An arginine, with a long greasy stem and a positively charged tip, stands out on one face of the DUF503 domain-containing protein from Calditrichota. It belongs to a largely helical site that mixes basic and hydrophobic side chains, and the binder modelled there is a 120-residue nanobody. All the structures and effects here come from prediction rather than measurement, so real binding may differ.

Target sequence: MIVGILELELYLSGSDSLKYKRMILRSLRDRLRKKLNVSVAETALQEKWQRARLGIAVVSNRRAHADEVLQKAFALVDSVNEAEIIDHGFEYK

Starting nanobody: QVQLQESGGGLVQAGGSLRLSCAASGSDFDVDIMGWYRQAPGKQRELVAAIDDEGDTDYANSVKGRFTISRDNAANTVYLQMNSLKPEDTAVYYCNVLAYLRSLTFKTYWGQGTQVTVSS

Folding the sequences together gives this model.
């Protein structure tokens, strides 16, 4: 069993409130879950208006499959102009 | 893929009201967030109001209590009711849409802008 983990730190340069940040993050979270069947959570920086840290996880029998899913998750998050990825890390357990 | 059509701007006296509309049309997309931004001459574009597909809203502090955002999900149309207008509300107002596309990507679309002028 492989657990793939992707952690992302986001900068939301246009955000002026926690409510706006949460709108962006909810849209991302819902699309990640529905399309890629991954687990998603905001893991830190919940009080910051313009920063967020997301954790994304997938369970697989094969590392190559877990990596493919997490690369698609990275690309989906990267497509949001309002949320810039400023740090990331992949981990497999 | 997504086209935005804005209407409702114009000239109004201070204390007056205007209602802006913006309709998103096209194929193969969902609209997750709709909003209004404004840009006055010599200033940066700023968020005025946003609404998501569940109806949650956010407002700039300068417009709270005076402006109301709403959306019609069936028509993919967002509205901005602007009451108690002040000269400092004078700006070009832009509709903005965060769309989720069939290609599994997000894309932001902007309207062409509509002028709102508030005179004393």
């Amino acid at each position: 069993m492989i657990v793939g983990i992707l952690e992302l730190e986001l900068y939301l340069s246009g955000s002026d409130s926690l409510k706006y940040k949460r709108m962006i993050l909810r849209s991302l979270r819902d699309r990640l879950r529905k399309k890629l069947n991954v687990s998603v959570a905001e893991t830190a920086l919940q009080e910051k208006w313009q920063r967020a840290r997301l954790g994304i996880a997938v369970v697989s029998n094969r590392r190559a499959h877990a990596d493919e899913v997490l690369q698609k998750a990275f690309a989906l998050v990267d497509s949001v102009n309002e949320a810039e990825i400023i740090d990331h890390g992949f981990e497999y357990k | 893929q997504v086209q935005l059509q804005e209407s409702g701007g114009g000239l109004v006296q201070a204390g007056g009201s205007l209602r802006l509309s913006c309709a998103a049309s096209g194929s193969d997309f969902d609209v997750d967030i709709m909003g209004w931004y404004r840009q006055a001459p010599g200033k940066q574009r700023e968020l005025v109001a946003a609404i998501d597909d569940e109806g949650d809203t956010d407002y700039a502090n300068s417009v709270k209590g005076r402006f109301t955002i709403s959306r019609d999900n069936a028509a993919n149309t967002v509205y901005l009711q602007m009451n108690s207008l002040k000269p400092e509300d004078t700006a070009v107002y832009y509709c903005n849409v965060l769309a989720y596309l069939r290609s599994l990507t997000f894309k932001t679309y902007w309207g062409q802008g509509t002028q709102v002028t508030v005179s004393s």

Residues are numbered sequentially along each chain, not by an antibody scheme. The nanobody's CDR1 meets the target's Met23, Ile24, Ser27 and that arginine, Arg31. CDR2 lies along the target's Lys19, Tyr20, Met23 and Arg26, with framework residues also reaching Tyr20, while CDR3 covers a patch around the target's Leu28 and Leu76. Every mutation is in the nanobody, and each mutant is made from and compared with the template, the best design so far.

Could D52N with T105I weaken the predicted interaction? Asp52 in CDR2 rests on the target's Met23 and forms a salt bridge with its Arg26, while Thr105 in CDR3 touches its Ser79. Yes, the pair likely weakens it. Ile105 keeps its contact, but Asn52 only grazes both partners, and the binder's Asp32 stops packing against the target's Ser27. The lost charge is a plausible cause, though neither mutation is tried alone.

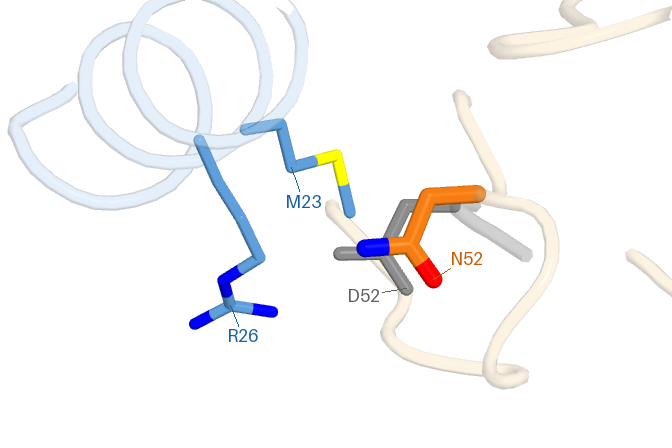
D52N beside Met23 and Arg26, with the old side chain gray, the new one orange and the target's residues blue. These views use one predicted model apiece and draw its polar contacts as dashes; a bond that most other predictions lack is treated as absent in the text.

True or false: Y100F with F106D strengthens predicted binding. In CDR3, Tyr100 lies against the target's Arg31, Lys35 and Leu76. Phe106 nestles among the target's Ser27, Leu28, Arg31, Leu76 and Val80, with a backbone hydrogen bond to its Ser79. False; modelled binding gets weaker. Asp106 merely brushes Ser79, Phe100 shifts toward Leu28 and Val80, and the binder's Leu104 and Thr105 lose contact, although its Asp56 gains a salt bridge to the target's Lys19. A carboxylate probably suits this greasy patch poorly.

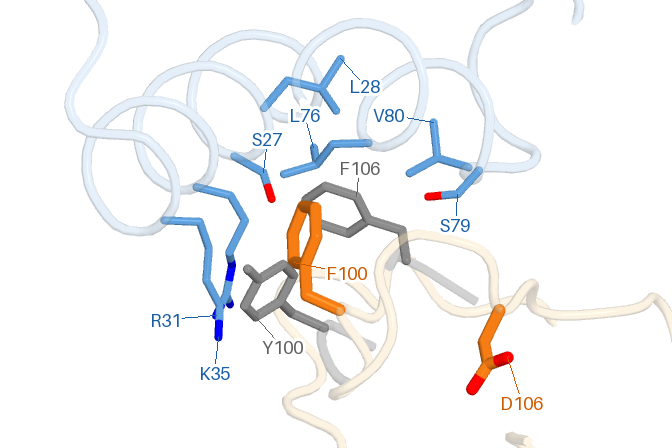
Y100F and F106D near the target's Leu28, Arg31, Leu76 and Val80.

Does D53A hurt or help in the model? Asp53 sits in CDR2 without any lasting hold on the target. It hurts. Ala53 makes no steady contact either, so the contacts do not explain the loss. The aspartate may support the loop's shape or offer longer-range attraction to this basic surface.

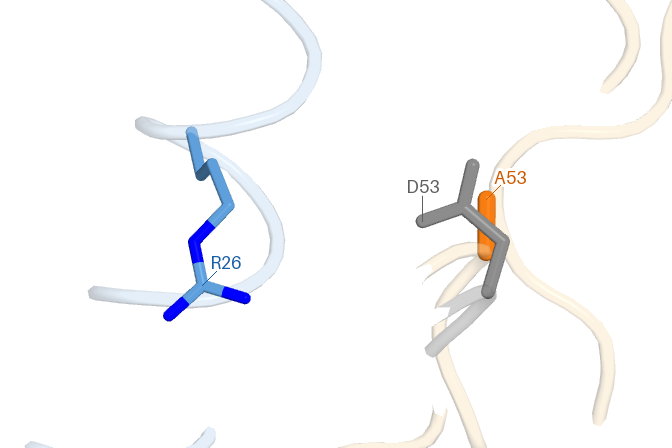
D53A with the target's Arg26.

Would A50E with T108R tend to improve or spoil binding? Ala50 in CDR2 sits against the target's Tyr20, and Thr108 in CDR3 touches and hydrogen-bonds to its Glu82. The pair is predicted to spoil it badly, leaving no reliable bound structure. A large charged residue may not fit against the tyrosine ring, but the arginine could also be responsible.

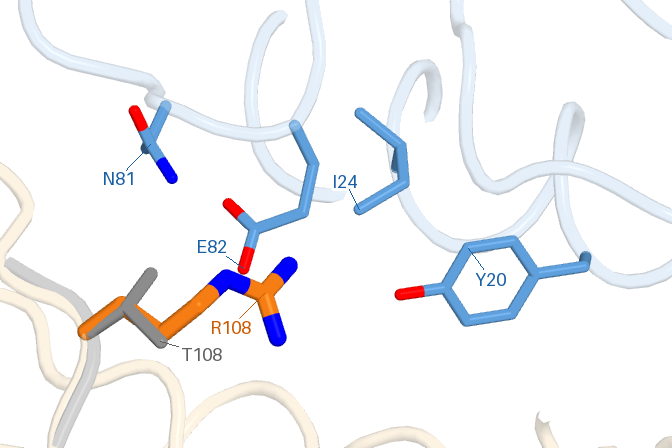
T108R laid onto the template's pose, near the target's Tyr20, Ile24, Asn81 and Glu82.

Could D30Y with A50I weaken the interaction? The binder's Asp30 in CDR1 leans on the target's Arg31 and pairs with its charge, while Ala50 meets the target's Tyr20. Yes, the predicted loss is large, and the nanobody cannot be placed with confidence. Removing a salt bridge and crowding a small residue's space could each contribute.

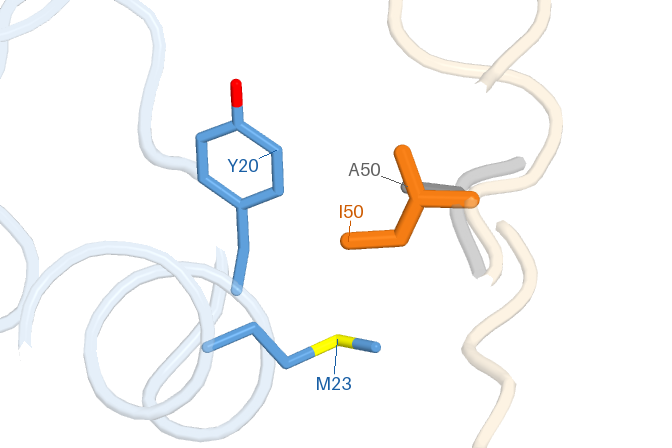
A50I beside the target's Tyr20 and Met23.

True or false: E54D strengthens predicted binding. Glu54 in CDR2 forms a salt bridge with the target's Arg26 but also lies near the like charge of the target's Asp30. False; it is essentially unchanged. The shorter Asp54 keeps the bridge and no longer approaches that acid, suggesting that either length serves and the repulsion matters little.

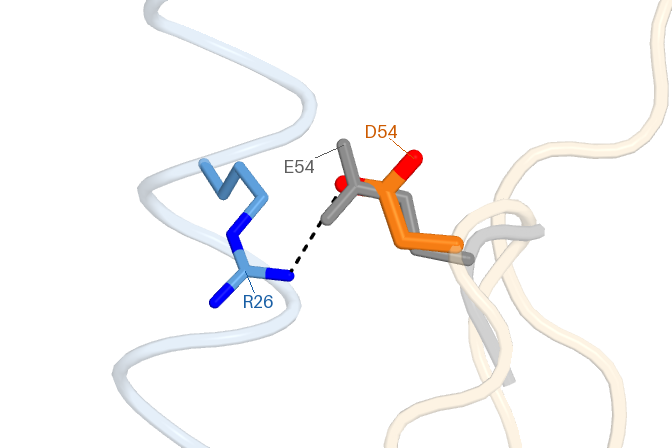
E54D next to the target's Arg26.

Do D32E and I33V together hurt or help? In CDR1, Asp32 hydrogen-bonds to the target's Ser27 and forms a salt bridge with its Arg31, while Ile33 rests on its Met23 and Ile24. They hurt greatly in the prediction, and no dependable pose emerges. Both mutations preserve chemical character, so exact reach probably matters at one or both positions.

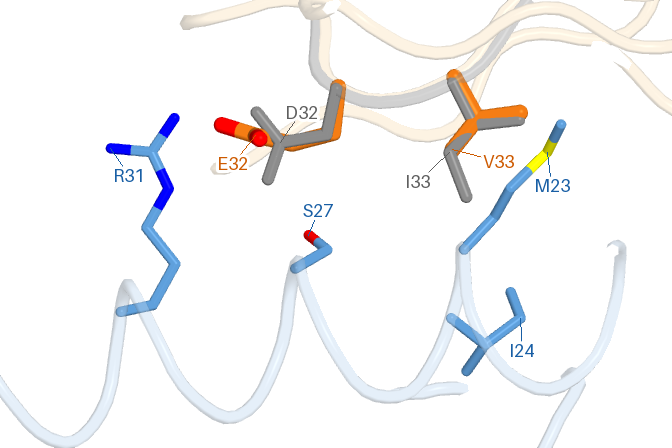
D32E and I33V laid onto the template's pose, with the target's Met23, Ile24, Ser27 and Arg31.

Would F106W tend to improve or spoil binding? Phe106 occupies the hollow lined by the target's Leu28, Leu76, Val80 and the stem of Arg31. It is expected to spoil it severely, with the binding mode left uncertain. This mutation comes alone, and the likely explanation is that tryptophan's double ring is too large for the space.

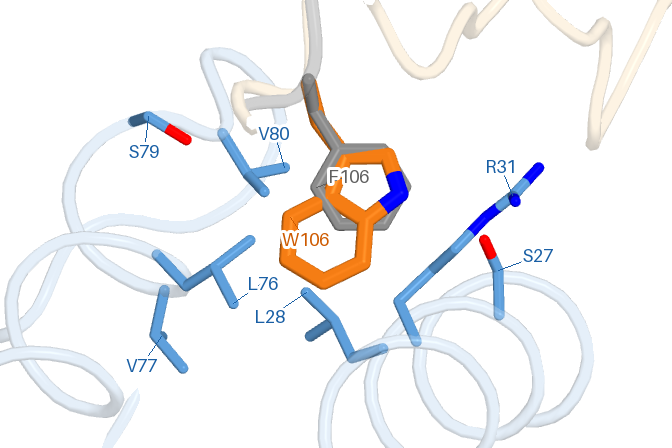
F106W among the target's Leu28, Arg31, Leu76, Val77 and Val80.

Could L98Y with F106Y weaken the interaction? Leu98 in CDR3 only skims the target's Ile24, Ser27 and Glu82, whereas Phe106 sits in the hollow. Yes, predicted binding is weaker. The nanobody adopts a different pose, with Tyr98 on the target's Tyr20 and Met23, and Tyr106 on its Met23 and Ser27. The hollow may reject a hydroxyl, or the added bulk at 98 may drive the shift.

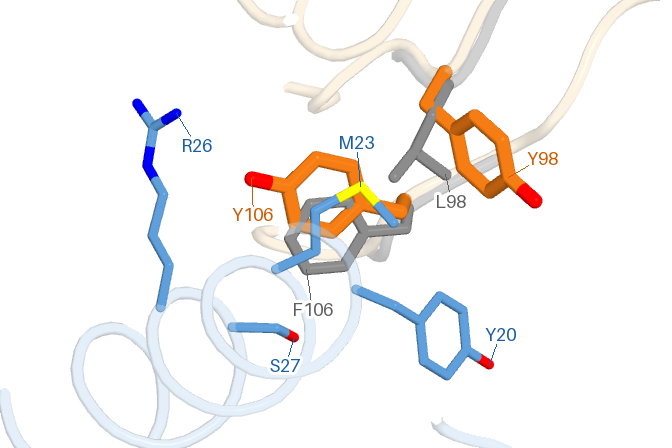
L98Y and F106Y with the old binder laid onto the new pose, near the target's Tyr20, Met23, Arg26 and Ser27.

True or false: I33M with Y100L strengthens predicted binding. Ile33 covers the target's Met23 and Ile24, and Tyr100 lies on its Arg31, Lys35 and Leu76. False; it gets far weaker, and no convincing complex forms. Both replacements are hydrophobic, so the trouble may be shape, with a branched side chain and a flat ring lost together.

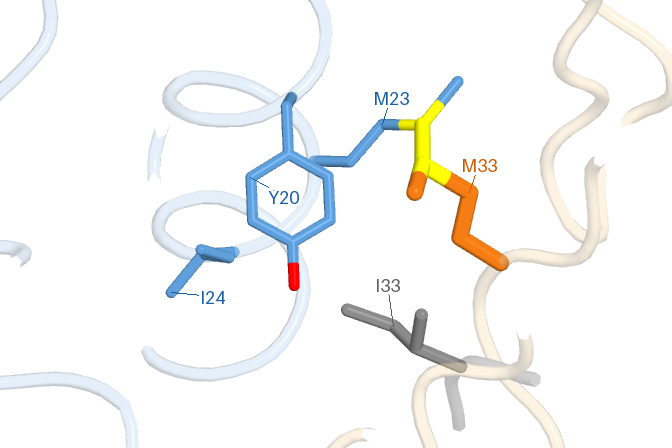
I33M near the target's Tyr20, Met23 and Ile24.

Do T57E and T105S together hurt or help? Thr57 in CDR2 makes a backbone hydrogen bond to the target's Lys19, and Thr105 touches its Ser79. They help in the model, and this mutant becomes the template. Glu57 keeps the backbone bond, while Ser105 only brushes the target's Leu76 and Ser79. Extra negative charge might suit the basic surface, but the contacts show no clear cause, and neither mutation can take the credit alone.

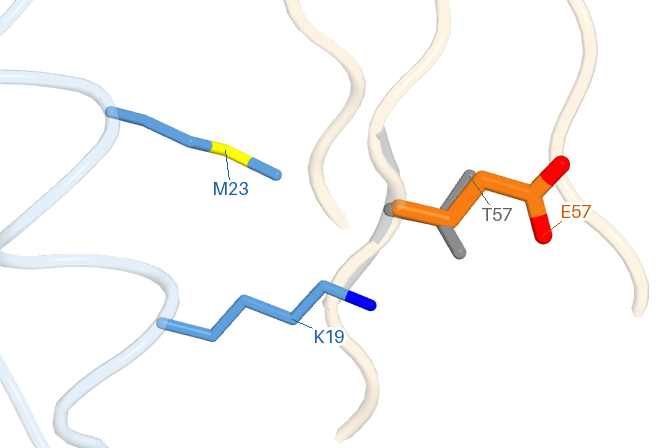
T57E near the target's Lys19 and Met23.

Would Y100F alone tend to improve or spoil binding? In the new template, Tyr100 contacts the target's Arg31 and Leu76. It is predicted to improve it, and the mutation is carried forward. Phe100 keeps both contacts and adds the target's Lys35. Without the hydroxyl, the ring probably settles better against leucine and the nonpolar stems of the basic residues. This also points to F106D as the likely problem in the earlier pairing.

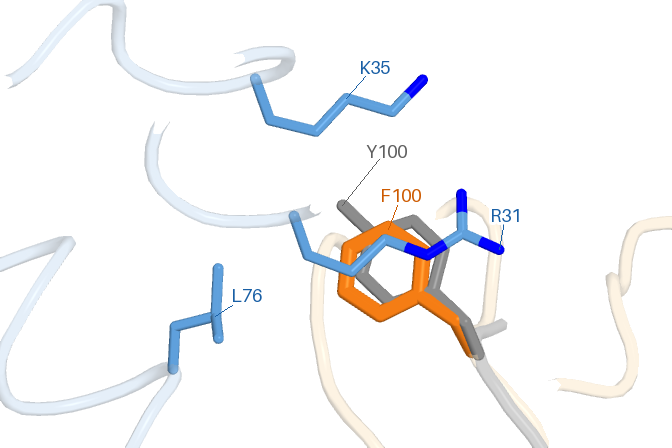
Y100F against the target's Arg31, Lys35 and Leu76.

Could D52S with F106V weaken the interaction? Asp52 touches the target's Met23 and pairs with its Arg26, while Phe106 fills the hollow by its Leu28 and Val80. Yes, predicted binding falls sharply, with no trustworthy pose. Serine gives up the charge and valine offers much less packing surface, so either could be to blame.

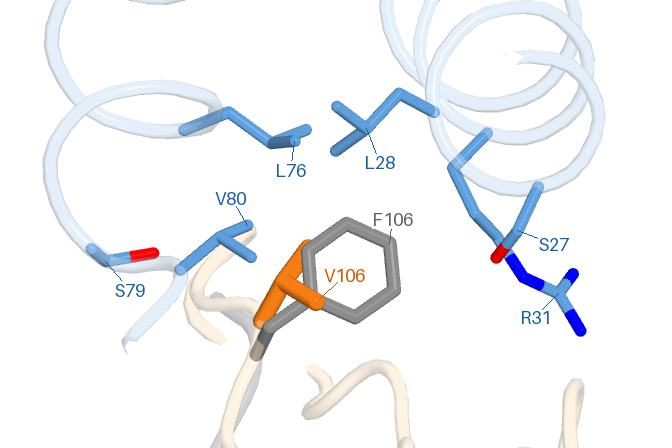
F106V among the target's Leu28, Arg31, Leu76 and Val80.

True or false: F100M strengthens predicted binding. Phe100 spans the target's Arg31, Lys35 and Leu76. False; it gets much weaker. Met100 retains only Arg31, suggesting that a flexible chain cannot cover these separate surfaces as a broad, rigid ring does.

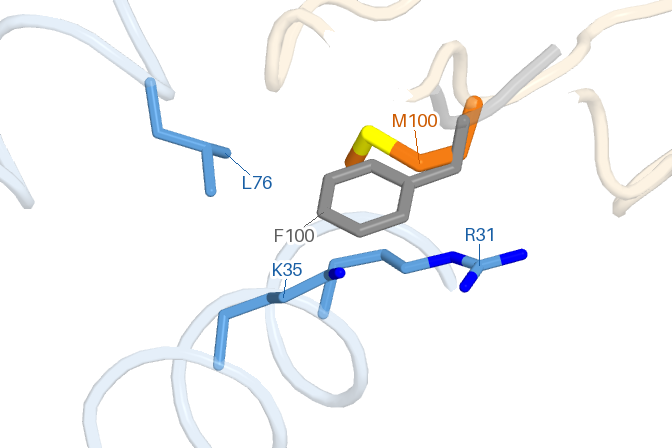
F100M with the target's Arg31, Lys35 and Leu76.

Do L104V and F106T together hurt or help? Leu104 in CDR3 leans on the target's Lys35, and Phe106 sits between its Leu28, Arg31 and Leu76. They hurt heavily in the model, which finds no secure placement. Small, polar threonine probably leaves the hollow unfilled, although valine's shorter reach may contribute.

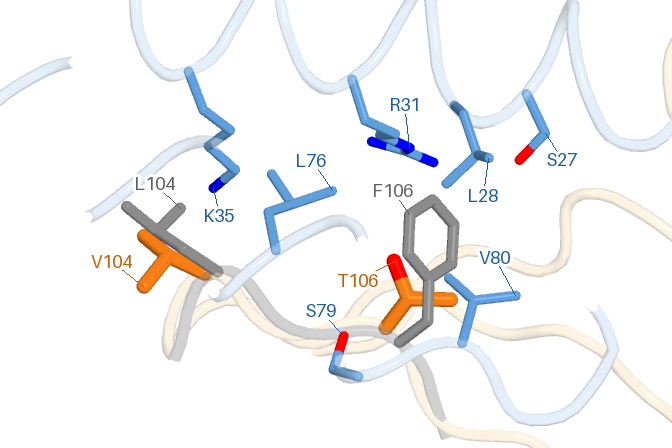
L104V and F106T near the target's Leu28, Arg31, Lys35, Leu76 and Val80.

Would Y59I tend to improve or spoil binding? Tyr59 in CDR2 has no consistent contact with the target. It seems to do neither in the prediction, so the template stays. Ile59 is also out of contact, as fits a position outside the interface.

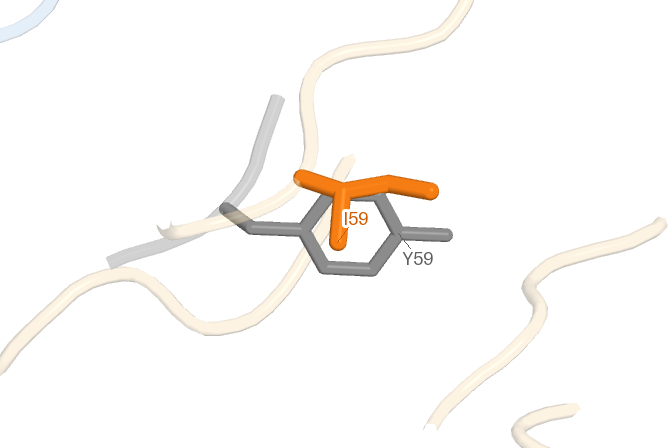
Y59I, with no target residue close enough to be drawn.

Could S105L weaken the interaction? Ser105 now just grazes the target's Ser79. Unlikely; predicted binding stays similar, and serine is kept. Leu105 packs against the target's Ala75 and Ser79, but added contact at what is probably the rim of the site brings no clear benefit.

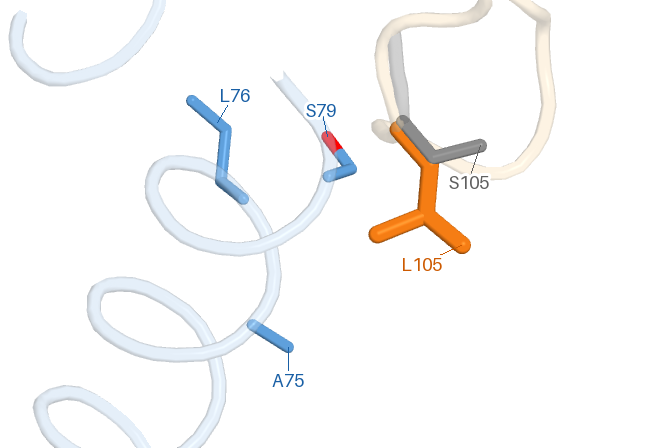
S105L beside the target's Ala75, Leu76 and Ser79.

True or false: E57T with L104M strengthens predicted binding. Glu57 hydrogen-bonds through its backbone to the target's Lys19, and Leu104 rests on its Lys35. False; it is about the same, and neither mutation is kept. Thr57 preserves the bond, while Met104 touches Lys35 and also the target's Leu36. Unless the two effects cancel, the charge at 57 matters little.

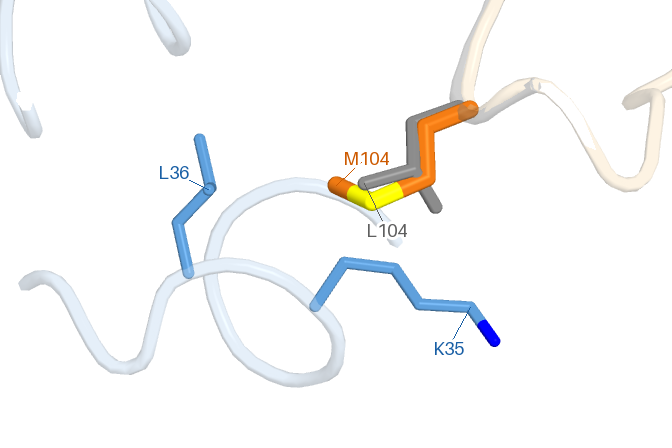
L104M beside the target's Lys35 and Leu36.

Does F106L hurt or help? Phe106 still contacts the target's Ser27, Leu28, Arg31, Leu76 and Val80. It is predicted to hurt greatly, leaving the pose unresolved. Leucine is hydrophobic too, so the hollow appears to need the size and flat shape of a phenyl ring.

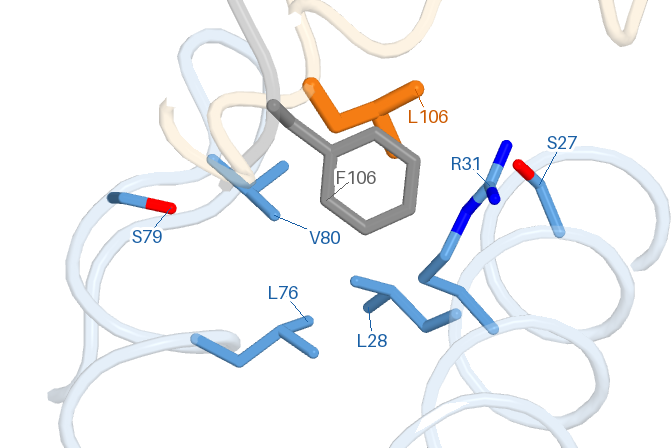
F106L among the target's Leu28, Arg31, Leu76 and Val80.

The best design overall carries T57E, Y100F and T105S. It is predicted to bind far better than the starting nanobody, with a confidently modelled interface.

Final nanobody: QVQLQESGGGLVQAGGSLRLSCAASGSDFDVDIMGWYRQAPGKQRELVAAIDDEGDEDYANSVKGRFTISRDNAANTVYLQMNSLKPEDTAVYYCNVLAFLRSLSFKTYWGQGTQVTVSS

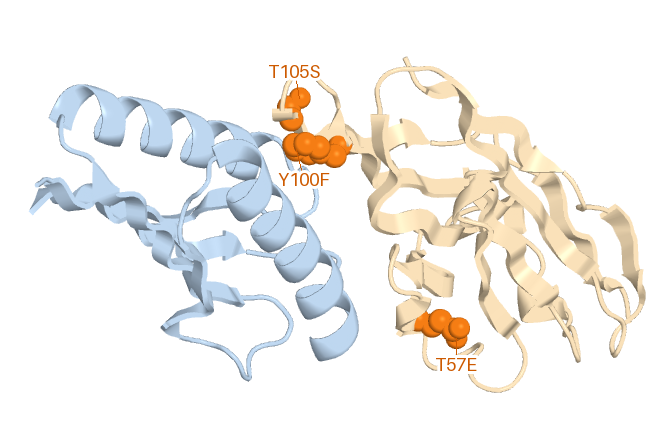
The final complex, with the target pale blue, the binder pale orange and the side chains that differ from the start as orange spheres.

Against this target, the predictions favor two phenyl rings in CDR3. Phe106 fills the hollow formed by the target's Leu28, Arg31, Leu76 and Val80, and every mutant replacing it fares worse, including tryptophan and leucine tried alone. At 100, phenylalanine lies across the target's Arg31, Lys35 and Leu76, and does better than tyrosine and far better than methionine.

Around these rings, the models favor acids facing the target's arginines. The binder's Asp30 and Asp32 pair with Arg31, while its Asp52, Asp53 and Glu54 pair with Arg26. Asp53 shows that salt bridge in the final design, which may explain why alanine there is costly, and position 54 accepts either acid. Ile33 on the target's Met23 and Ile24, small Ala50 on its Tyr20, and Thr108 at its Glu82 also seem best retained, though the evidence for these and for Asp30, Asp32 and Asp52 comes only from double mutants.

Positions 57, 59, 104 and 105 appear to allow more freedom. The changes the predictions discourage are removing the acids that face the arginines, crowding the target's Tyr20, and treating any hydrophobic side chain as a substitute for a well-fitted ring.